Researcher: The only tryptophan in our target, transcription factor E from Thermoproteota, lies in a site rich in arginines. The binder is a nanobody, and both chains are numbered sequentially, without antibody numbering.

The target is: MEQLYTFIERLYGPETREVLRILYESGQELTEEQMAEKTGLKFNVIRRALNKLMESGFVIYRKQRDPDTGRLIFYWRVNFENLRPALVARKKAVIEKLRLRLEYERDNIFYTCPTDGLRFTFDEAMEYGMICPRCGSPLEPDERQEQIVSILEEVIQKLEEEIAKEERRG

The starting binder is: QVQLVQSGGGLVQAGGSLRLSCAASVRVDDLYEIGWYRQAPGKQRELVADIYAYDGPYYADSGKGRFTISRDNAKNTVYLQMNRLKPEDTAVYYCHAESFDDDDNDAWGQGTQVTVSS

The two are predicted to dock like this:
């Protein structure tokens, strides 16, 4: 569970990790109101967290119509049977996005504005006459591209190793 | 602040159909809930149909089988198709939305009159 919480926090932030944690540790279904009471988080934060967790397959719900208002009440719980498959699937989706970013980094040469930090491809920089279109500063070659590529490769490799380990444990 | 602009409505004979429209100032995909309520004279406002971000659509018993809620994400618009209208469907219909952005971000449309004559 600590590995899952670390991954959820990195991907979706600490509030989403907290929502998953309270659902897991509760050992029972919780409504959004109960989660707000237990966490101190606002309803909109909880609703965004649940949407992300549900789309990723980590939580599921059942529903019941409120007899007073006619609106639906949602009772949320951890999707225990799907935690490992959902984690693997989410890591694969992250790898896919990182590989697209890696391709973008490798296929371009970049320039940056030293004043505001905006980053441009070579083609964009030439189109702007090698000056920042926002502030007018001369654009400079981006010296961090090689470091960015190395970090992306390292993160991809680490995720691939984690997936391989999880699939062996089955 | 989410803004909702309604159109449609009017007078129709029993058994007829109407389509109500509700255009949102934000993407419908960014809303937690969007739907329709109605209020007849002397009665409390009641839910007709809604859609949640992660579930729906849902219908109150009064319109189930006759009403259909739908959305067109390209136009940021939600519709209520009302078929086989009855005189008891006569009411002011309101579009309602809740947003993911802030706790206090529910919004109501201006209302549109639907009148069903016998």
């Amino acid at each position: 569970m600590e590995q899952l919480y670390t991954f959820i926090e990195r991907l979706y932030g600490p509030e989403t990790r907290e929502v998953l944690r309270i659902l897991y540790e509760s050992g029972q279904e919780l409504t959004e109101e109960q989660m707000a009471e237990k966490t101190g988080l606002k309803f909109n934060v909880i609703r965004r967290a649940l949407n992300k967790l549900m789309e990723s397959g980590f939580v599921i719900y059942r529903k019941q119509r409120d007899p007073d208002t006619g609106r639906l009440i949602f009772y949320w719980r951890v999707n225990f049977e799907n935690l490992r498959p959902a984690l693997v699937a989410r890591k694969k989706a992250v790898i896919e996005k990182l590989r697209l970013r890696l391709e973008y980094e490798r296929d371009n040469i970049f320039y940056t504005c030293p004043t505001d930090g905006l980053r441009f491809t070579f083609d964009e920089a030439m189109e702007y006459g090698m000056i920042c279109p926002r502030c007018g500063s001369p654009l400079e070659p981006d010296e961090r591209q090689e470091q960015i590529v190395s970090i992306l490769e390292e993160v991809i490799q680490k995720l691939e190793e984690e997936i391989a380990k999880e699939e062996r444990r089955g | 602040q989410v803004q909702l602009v309604q159109s449609g409505g009017g007078l129709v004979q029993a058994g007829g159909s109407l389509r109500l429209s509700c255009a949102a100032s934000v993407r419908v995909d960014d809303l937690y809930e969007i739907g329709w309520y109605r209020q007849a004279p002397g009665k409390q406002r009641e839910l007709v149909a809604d859609i949640y971000a992660y579930d729906g659509p849902y219908y109150a018993d009064s319109g189930k089988g006759r009403f259909t809620i739908s959305r067109d994400n390209a136009k940021n618009t939600v519709y209520l198709q009302m078929n086989r209208l009855k005189p008891e469907d006569t009411a002011v219909y309101y579009c309602h939305a809740e947003s993911f952005d802030d706790d206090d971000n529910d919004a109501w449309g201006q209302g549109t009159q639907v009148t069903v004559s016998s």

Where do they meet?

Modeller: Every structure and binding verdict here comes from computation, with nothing measured. The binder's CDR2 lies against target strands carrying Tyr61, Lys63, Leu72, Phe74 and Trp76. CDR1 reaches the target's helical Glu32 and Arg47, while CDR3 meets its Asn44, Arg47, Arg48 and Arg71.

Researcher: The binder's Phe100, in CDR3, packs against target Arg47 and Arg48, and its backbone hydrogen-bonds to Asn44 and Arg48. How would a candidate differing only by Phe100Tyr compare?

Modeller: Its predicted affinity is higher, making it the best design so far. Tyr100 rests against all three residues without those backbone bonds, and the binder's His96 and Asp106 pick up target Arg71. A more polar ring may suit this charged surface, though the gain could come from those shifts elsewhere.

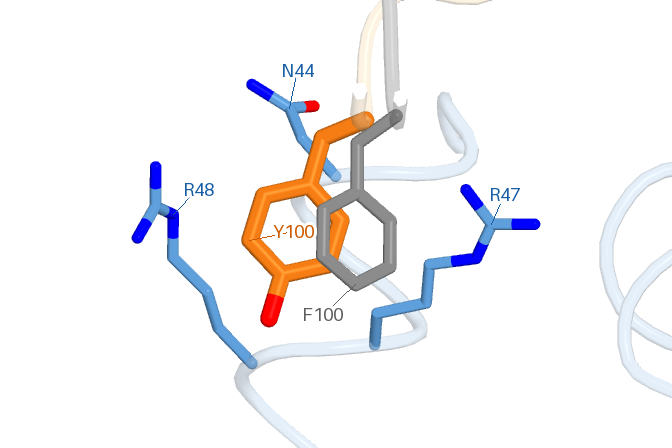
Phe100Tyr beside target Asn44, Arg47 and Arg48 (blue), with the old side chain gray, the new one orange and the old binder laid onto the new pose. Here and below, any dashes link polar atoms that lie close in one sampled model; only those that persist from model to model count as bonds in the text.

Researcher: In CDR2, Tyr52 hydrogen-bonds to the target's Leu72 backbone and packs on Leu72 and Phe74. In CDR3, Asp106 pairs with target Arg71. Could Tyr52Phe+Asp106Tyr boost binding?

Modeller: No, predicted binding falls sharply, and no reliable pose emerges. Phenylalanine lacks the hydroxyl that probably anchors the ring to the strand, but a salt bridge goes too, so either swap could be responsible.

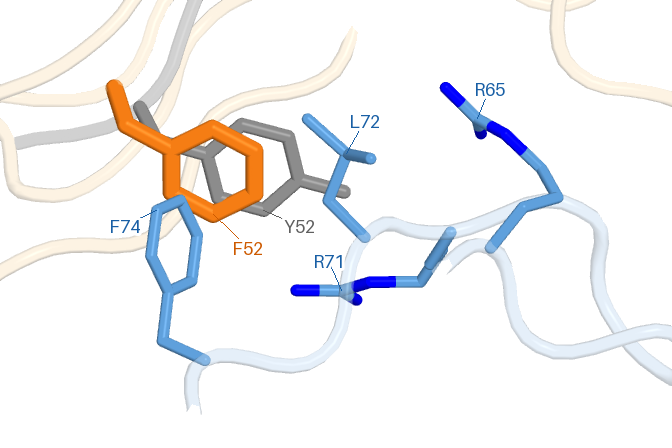
Tyr52Phe with target Arg65, Arg71, Leu72 and Phe74.

Researcher: The binder's Tyr58, also in CDR2, leans on target Arg65. Would Tyr58Gln disrupt binding?

Modeller: No, modelled binding looks undisturbed, though we keep tyrosine. Gln58 hydrogen-bonds to target Lys63, and the binder's Tyr54 gains contacts with target Glu32 and Leu50. The ring at 58 seems dispensable.

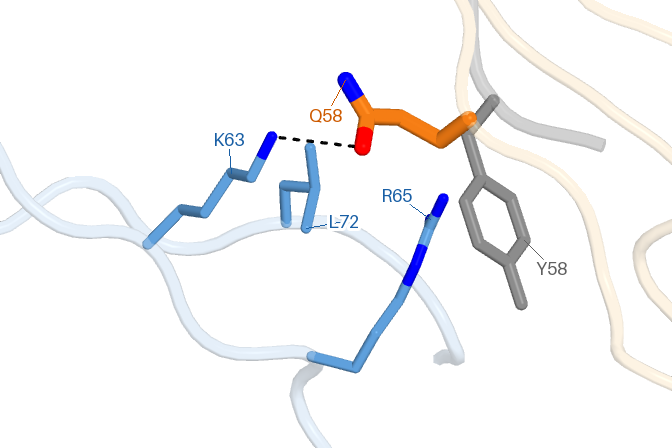
Tyr58Gln with target Lys63, Arg65 and Leu72.

Researcher: Asp50, at the start of CDR2, forms a salt bridge with target Arg65. Does Asp50Tyr leave affinity intact?

Modeller: No, predicted affinity drops steeply, and the binder cannot be placed with confidence. A bulky neutral ring gives up the charge pairing and may also crowd the interface.

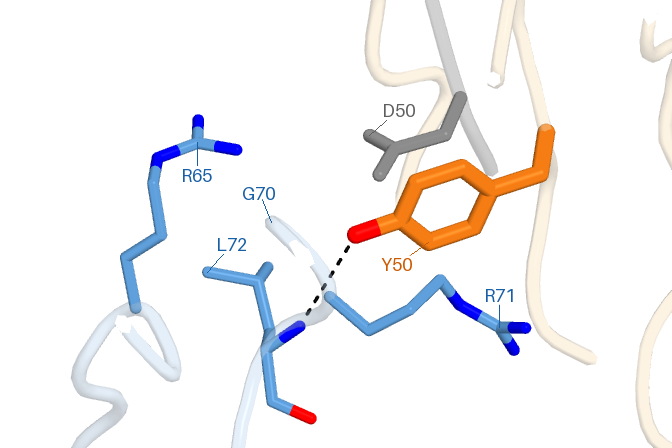
Asp50Tyr with target Arg65, Gly70, Arg71 and Leu72.

Researcher: CDR2's Tyr54 touches target Arg47, Asn51, Met54, Tyr61, Phe74 and Trp76, bonding to the Arg47 backbone and, through its own backbone, to Tyr61. The binder's Asp106 still pairs with Arg71. Is Tyr54Trp+Asp106Arg worth it?

Modeller: Probably, yes. A gain is predicted, and both swaps carry forward. Trp54 keeps most of that packing and the Tyr61 bond, gives up the Arg47 bond and Asn51 contact, and reaches target Glu32. Arg106 puts a like charge near target Arg71, so I suspect the larger ring, filling a partly aromatic pocket, supplies the benefit.

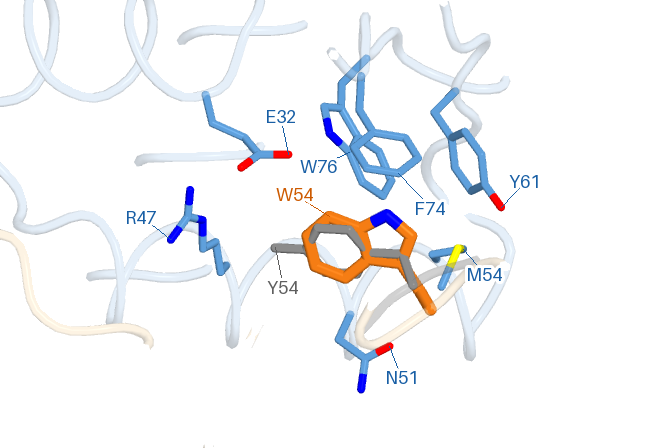
Tyr54Trp with target Glu32, Arg47, Met54, Tyr61, Phe74 and Trp76.

Researcher: In CDR3, Asp102 only grazes target Lys42 and Asn44, and Arg106 sits near target Arg71. Is Asp102Thr+Arg106Leu stronger or weaker than the best design so far?

Modeller: Neither; it is predicted to be on par and is not kept. Thr102 touches target Phe43, while Leu106 finds no lasting partner. Both positions look peripheral.

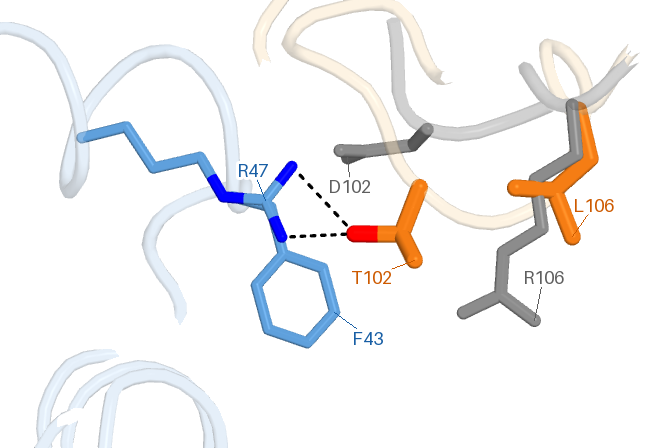
Asp102Thr+Arg106Leu with target Phe43 and Arg47, the old binder laid onto the new pose.

Researcher: The binder's Tyr52 still holds the target's Leu72 backbone and packs on Leu72 and Phe74, while Tyr100 rests on target Arg47. How would affinity compare with Tyr52Leu+Tyr100Phe?

Modeller: It is predicted to be far lower, with no dependable pose. Phe100 supported a pose in the starting binder, so suspicion falls on Leu52, which has neither ring nor hydroxyl for the strand.

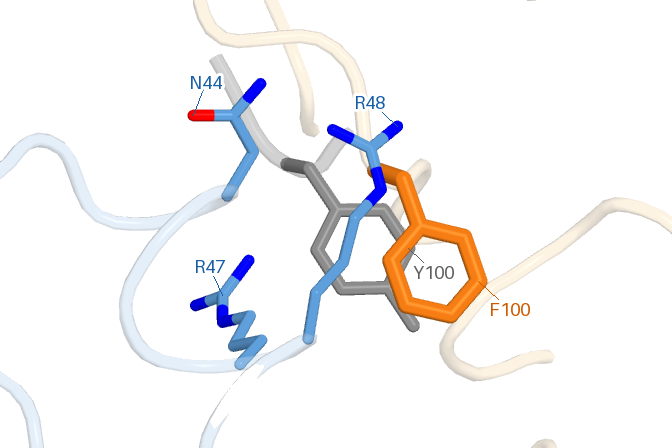
Tyr100Phe with target Asn44, Arg47 and Arg48.

Researcher: CDR1's Tyr32 hydrogen-bonds to target Glu32 and packs on it, Arg47 and Phe74. The binder's Tyr58 now bonds to target Lys63 and packs on it and Leu72. Could Tyr32Thr+Tyr58His improve binding?

Modeller: No, a large loss is predicted. His58 retains the packing without the bond, Thr32 reaches only target Arg47, and the binder's Tyr52 loses its bond to the strand. Since 58 tolerated glutamine, the likelier cause is that threonine is too short to span the helices and strand.

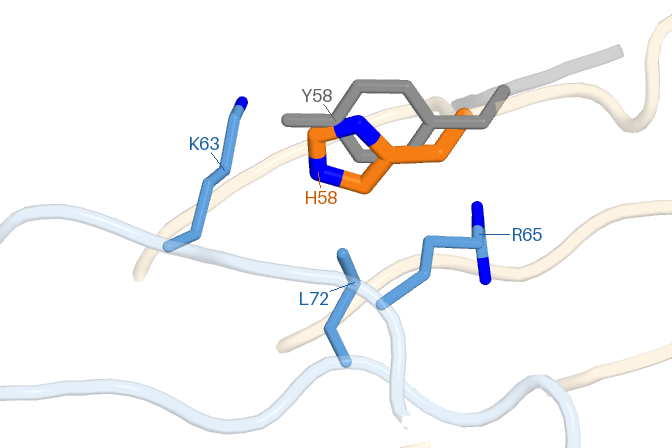
Tyr58His with target Lys63, Arg65 and Leu72.

Researcher: The binder's Trp54 fills the pocket between the target's helices and its Tyr61, Phe74 and Trp76. CDR3's Ser99 just brushes target Arg47. Would Trp54Leu+Ser99Tyr disrupt binding?

Modeller: Yes, severely, in the prediction. Leu54 touches only target Phe74 and Trp76, the binder's Asp55 stops packing on Tyr61, and Tyr99 makes no stable contact. An underfilled pocket is a plausible cause, though Tyr99 may contribute.

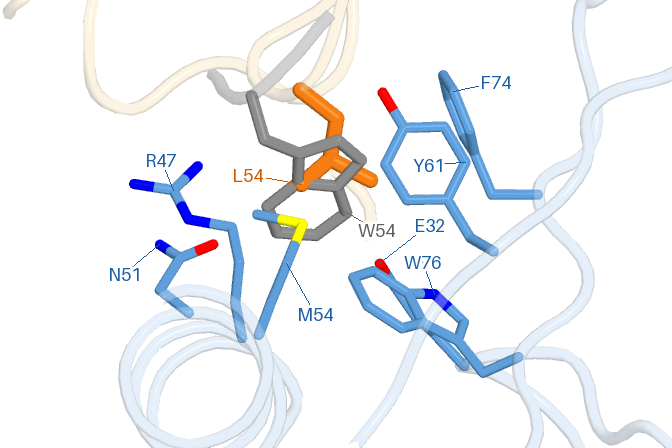
Trp54Leu with target Glu32, Arg47, Met54, Tyr61, Phe74 and Trp76.

Researcher: CDR2's Asp55 hydrogen-bonds to target Tyr61, pairs with Lys63 and packs on both and Phe74. The binder's Asp102 still skims Lys42 and Asn44. Does Asp55Tyr+Asp102Arg leave affinity intact?

Modeller: Yes, predicted affinity holds, and the best design so far stands. Tyr55 packs on target Lys63, Leu72 and Phe74. Arg102 pairs with target Glu33 and touches Phe43, but approaches the positive Arg47. The binder's Trp54 and Ser99 also gain contacts, perhaps offsetting the lost polar bonds.

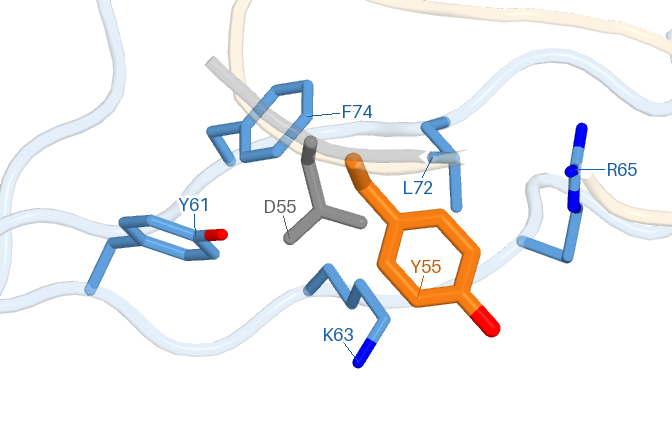
Asp55Tyr with target Tyr61, Lys63, Leu72 and Phe74.

Researcher: The binder's Tyr32 links target Glu32, Arg47 and Phe74, and its Asp50 pairs with Arg65. Is Tyr32Ile+Asp50Tyr worthwhile?

Modeller: Probably not; predicted binding collapses and the pose becomes uncertain. Asp50Tyr did that alone, so this says little about Ile32, although isoleucine cannot hydrogen-bond to the target's glutamate.

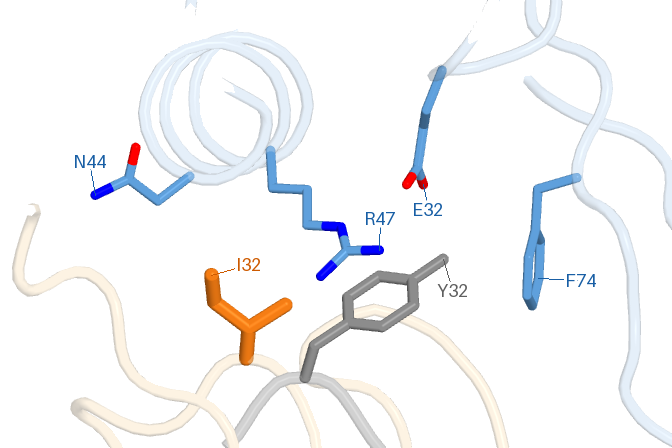
Tyr32Ile with target Glu32, Asn44, Arg47 and Phe74.

Researcher: The binder's Tyr58 bonds to target Lys63 and packs on it and Leu72, while Asp102 hardly meets Lys42 and Asn44. Is Tyr58Asn+Asp102Gly stronger or weaker?

Modeller: Stronger, as computed, so it becomes the best design so far. Asn58 keeps the Lys63 bond, and Gly102 lightly touches target Asn44 and Arg47. The binder's framework Leu47 now packs on target Arg65, and Trp54 reaches target Leu50. Smaller side chains may let the binder settle closer, but neither swap can be credited alone.

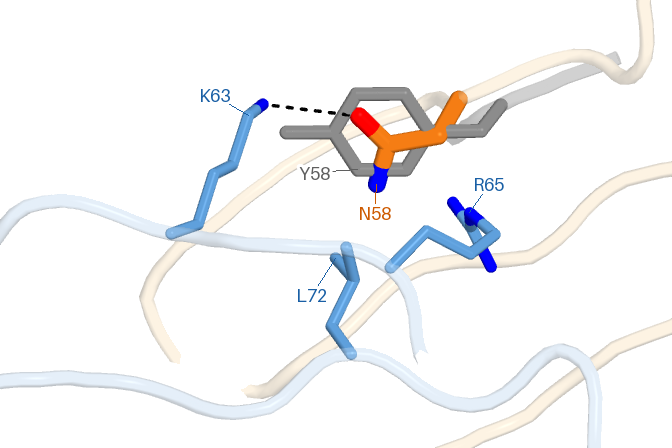
Tyr58Asn with target Lys63, Arg65 and Leu72.

Researcher: The binder's Asp55 engages target Tyr61, Lys63 and Phe74, and Arg106 remains near Arg71. Imagine Asp55Val+Arg106Trp. How would affinity compare?

Modeller: Much lower, by prediction. Val55 packs on target Tyr61 and Phe74 but leaves Lys63, and Trp106 has no consistent partner. The binder's Leu47 and Asp50 both release Arg65, and Trp54 loses target Leu50. Tyr55 was tolerated, so lost charge alone is an unlikely explanation. Leaving Lys63 altogether may matter, or Trp106 may disturb the pose.

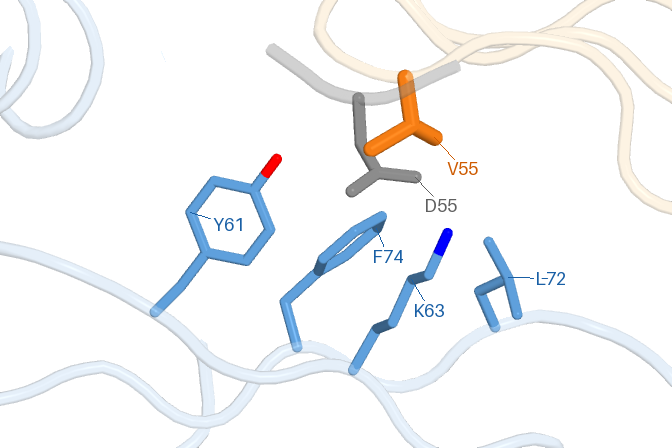
Asp55Val with target Tyr61, Lys63, Leu72 and Phe74.

Researcher: With the binder's Arg106 so close to the target's positive Arg71, could Arg106Asp boost binding?

Modeller: No, predicted binding stays level, and arginine stays. Asp106 restores the salt bridge and the binder's His96 packs on Arg71 again, yet those contacts bring no clear benefit. Charge here seems unimportant, which supports Trp54 as the source of the earlier joint gain.

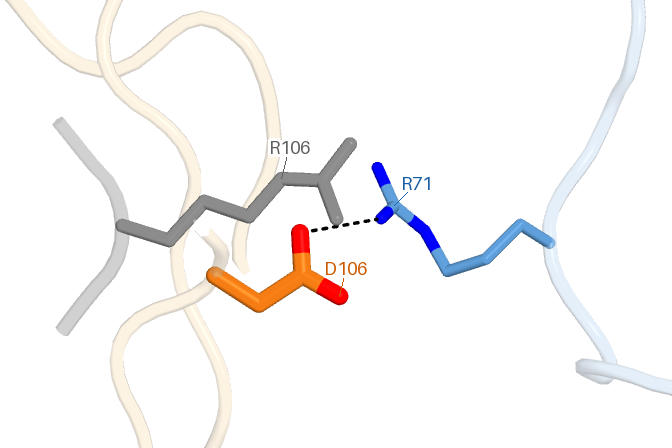
Arg106Asp with target Arg71.

Researcher: Take the same two binder positions, Asp55 bonded to target Tyr61 and Lys63, and Arg106 near Arg71. Would Asp55Asn+Arg106Ala disrupt binding?

Modeller: No, it looks unchanged in the model, and neither swap is adopted. Asn55 hydrogen-bonds to both partners and still packs on Lys63 and Phe74. Ala106 makes no regular contact, while the binder's Glu33 and Tyr52 add contacts with Arg71. A neutral amide can apparently replace the acid at 55.

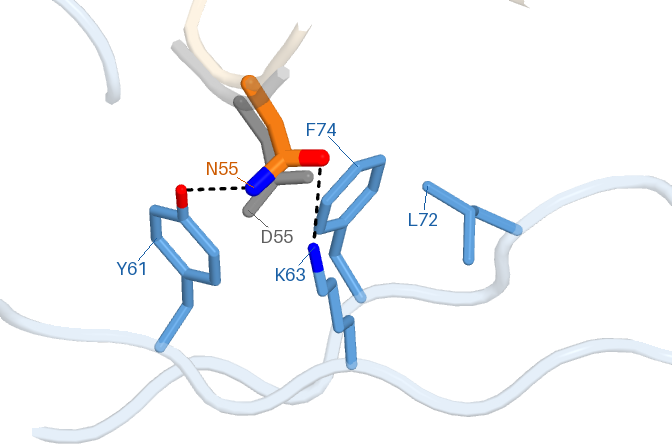
Asp55Asn with target Tyr61, Lys63, Leu72 and Phe74.

Researcher: In CDR3, His96 scarcely reaches target Arg71, and Tyr100 packs on Arg47 and Arg48. Does His96Trp+Tyr100Phe preserve affinity?

Modeller: Yes, predicted affinity is about the same, so we keep the existing residues. Trp96 packs on target Arg71, and Phe100 retains both arginines and adds a backbone bond to Asn44. The binder's Trp54 loses target Met54. Either the tyrosine's advantage depends on its surroundings or Trp96 makes up for it.

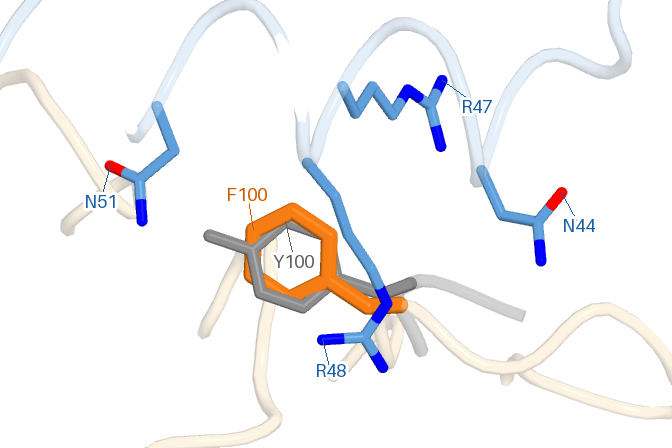
Tyr100Phe with target Asn44, Arg47, Arg48 and Asn51.

Researcher: The binder's Tyr32 bonds to target Glu32 and packs on Arg47. Its Trp54 spans the pocket from target Glu32, Arg47, Leu50, Asn51 and Met54 to the strand aromatics. Is Tyr32Asp+Trp54Phe worth it?

Modeller: Probably not; a steep fall in binding is predicted. Asp32 pairs with target Arg47 but loses the Glu32 bond. Phe54 keeps target Glu32 and the aromatics but loses the other helical contacts. The binder's Glu33 releases Arg71, and Tyr100 trades Arg48 for Phe43. Both shorter side chains probably loosen the fit, in unknown shares.

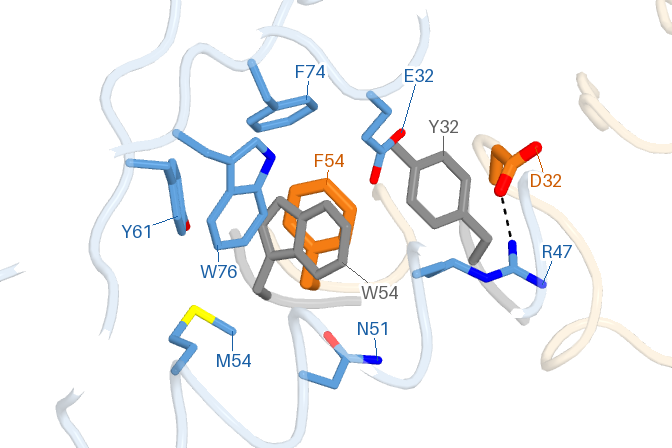
Trp54Phe+Tyr32Asp with target Glu32, Arg47, Asn51, Met54, Tyr61, Phe74 and Trp76.

Researcher: Which design comes out best overall?

Modeller: The one carrying Tyr54Trp+Tyr58Asn+Phe100Tyr+Asp102Gly+Asp106Arg. It is predicted to bind far better than the start, with a confidently modelled interface.

Its sequence is: QVQLVQSGGGLVQAGGSLRLSCAASVRVDDLYEIGWYRQAPGKQRELVADIYAWDGPNYADSGKGRFTISRDNAKNTVYLQMNRLKPEDTAVYYCHAESYDGDDNRAWGQGTQVTVSS

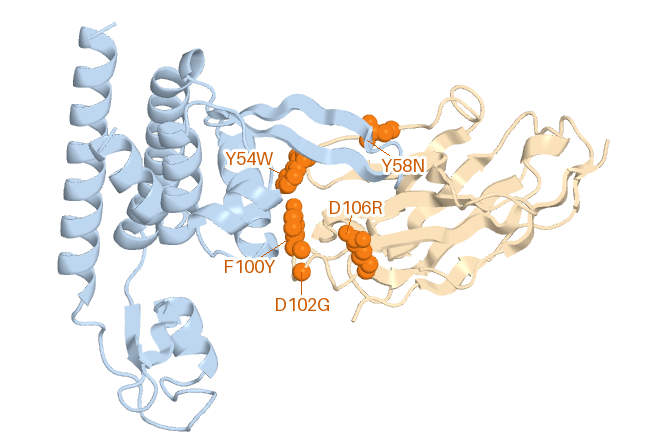
The whole final complex, with the target pale blue, the binder pale orange and side chains that differ from the start as orange spheres.

Researcher: What does this target want from a binder?

Modeller: The predictions favor large aromatics at the center: Trp54 in the pocket between the target's helices and strands, Tyr52 bonded to the target's Leu72 backbone, Tyr32 reaching target Glu32, and a ring at 100, preferably tyrosine, against target Arg47 and Arg48.

Around these, binder acids meet target arginines: Asp50 with Arg65, Glu33 with Arg71, Glu98 with Arg47 and Arg71, and Asp101 with Arg48. Of those, only Asp50 was varied. Binder position 55 does well with aspartate, asparagine or tyrosine, all touching target Lys63. Asn58 with Gly102 is the favored pairing, and 106 accepts either charge.

The predictions argue against tyrosine at 50 and, less certainly because those swaps came in pairs, against valine at 55, shrinking the side chains at 32 or 54, or replacing Tyr52.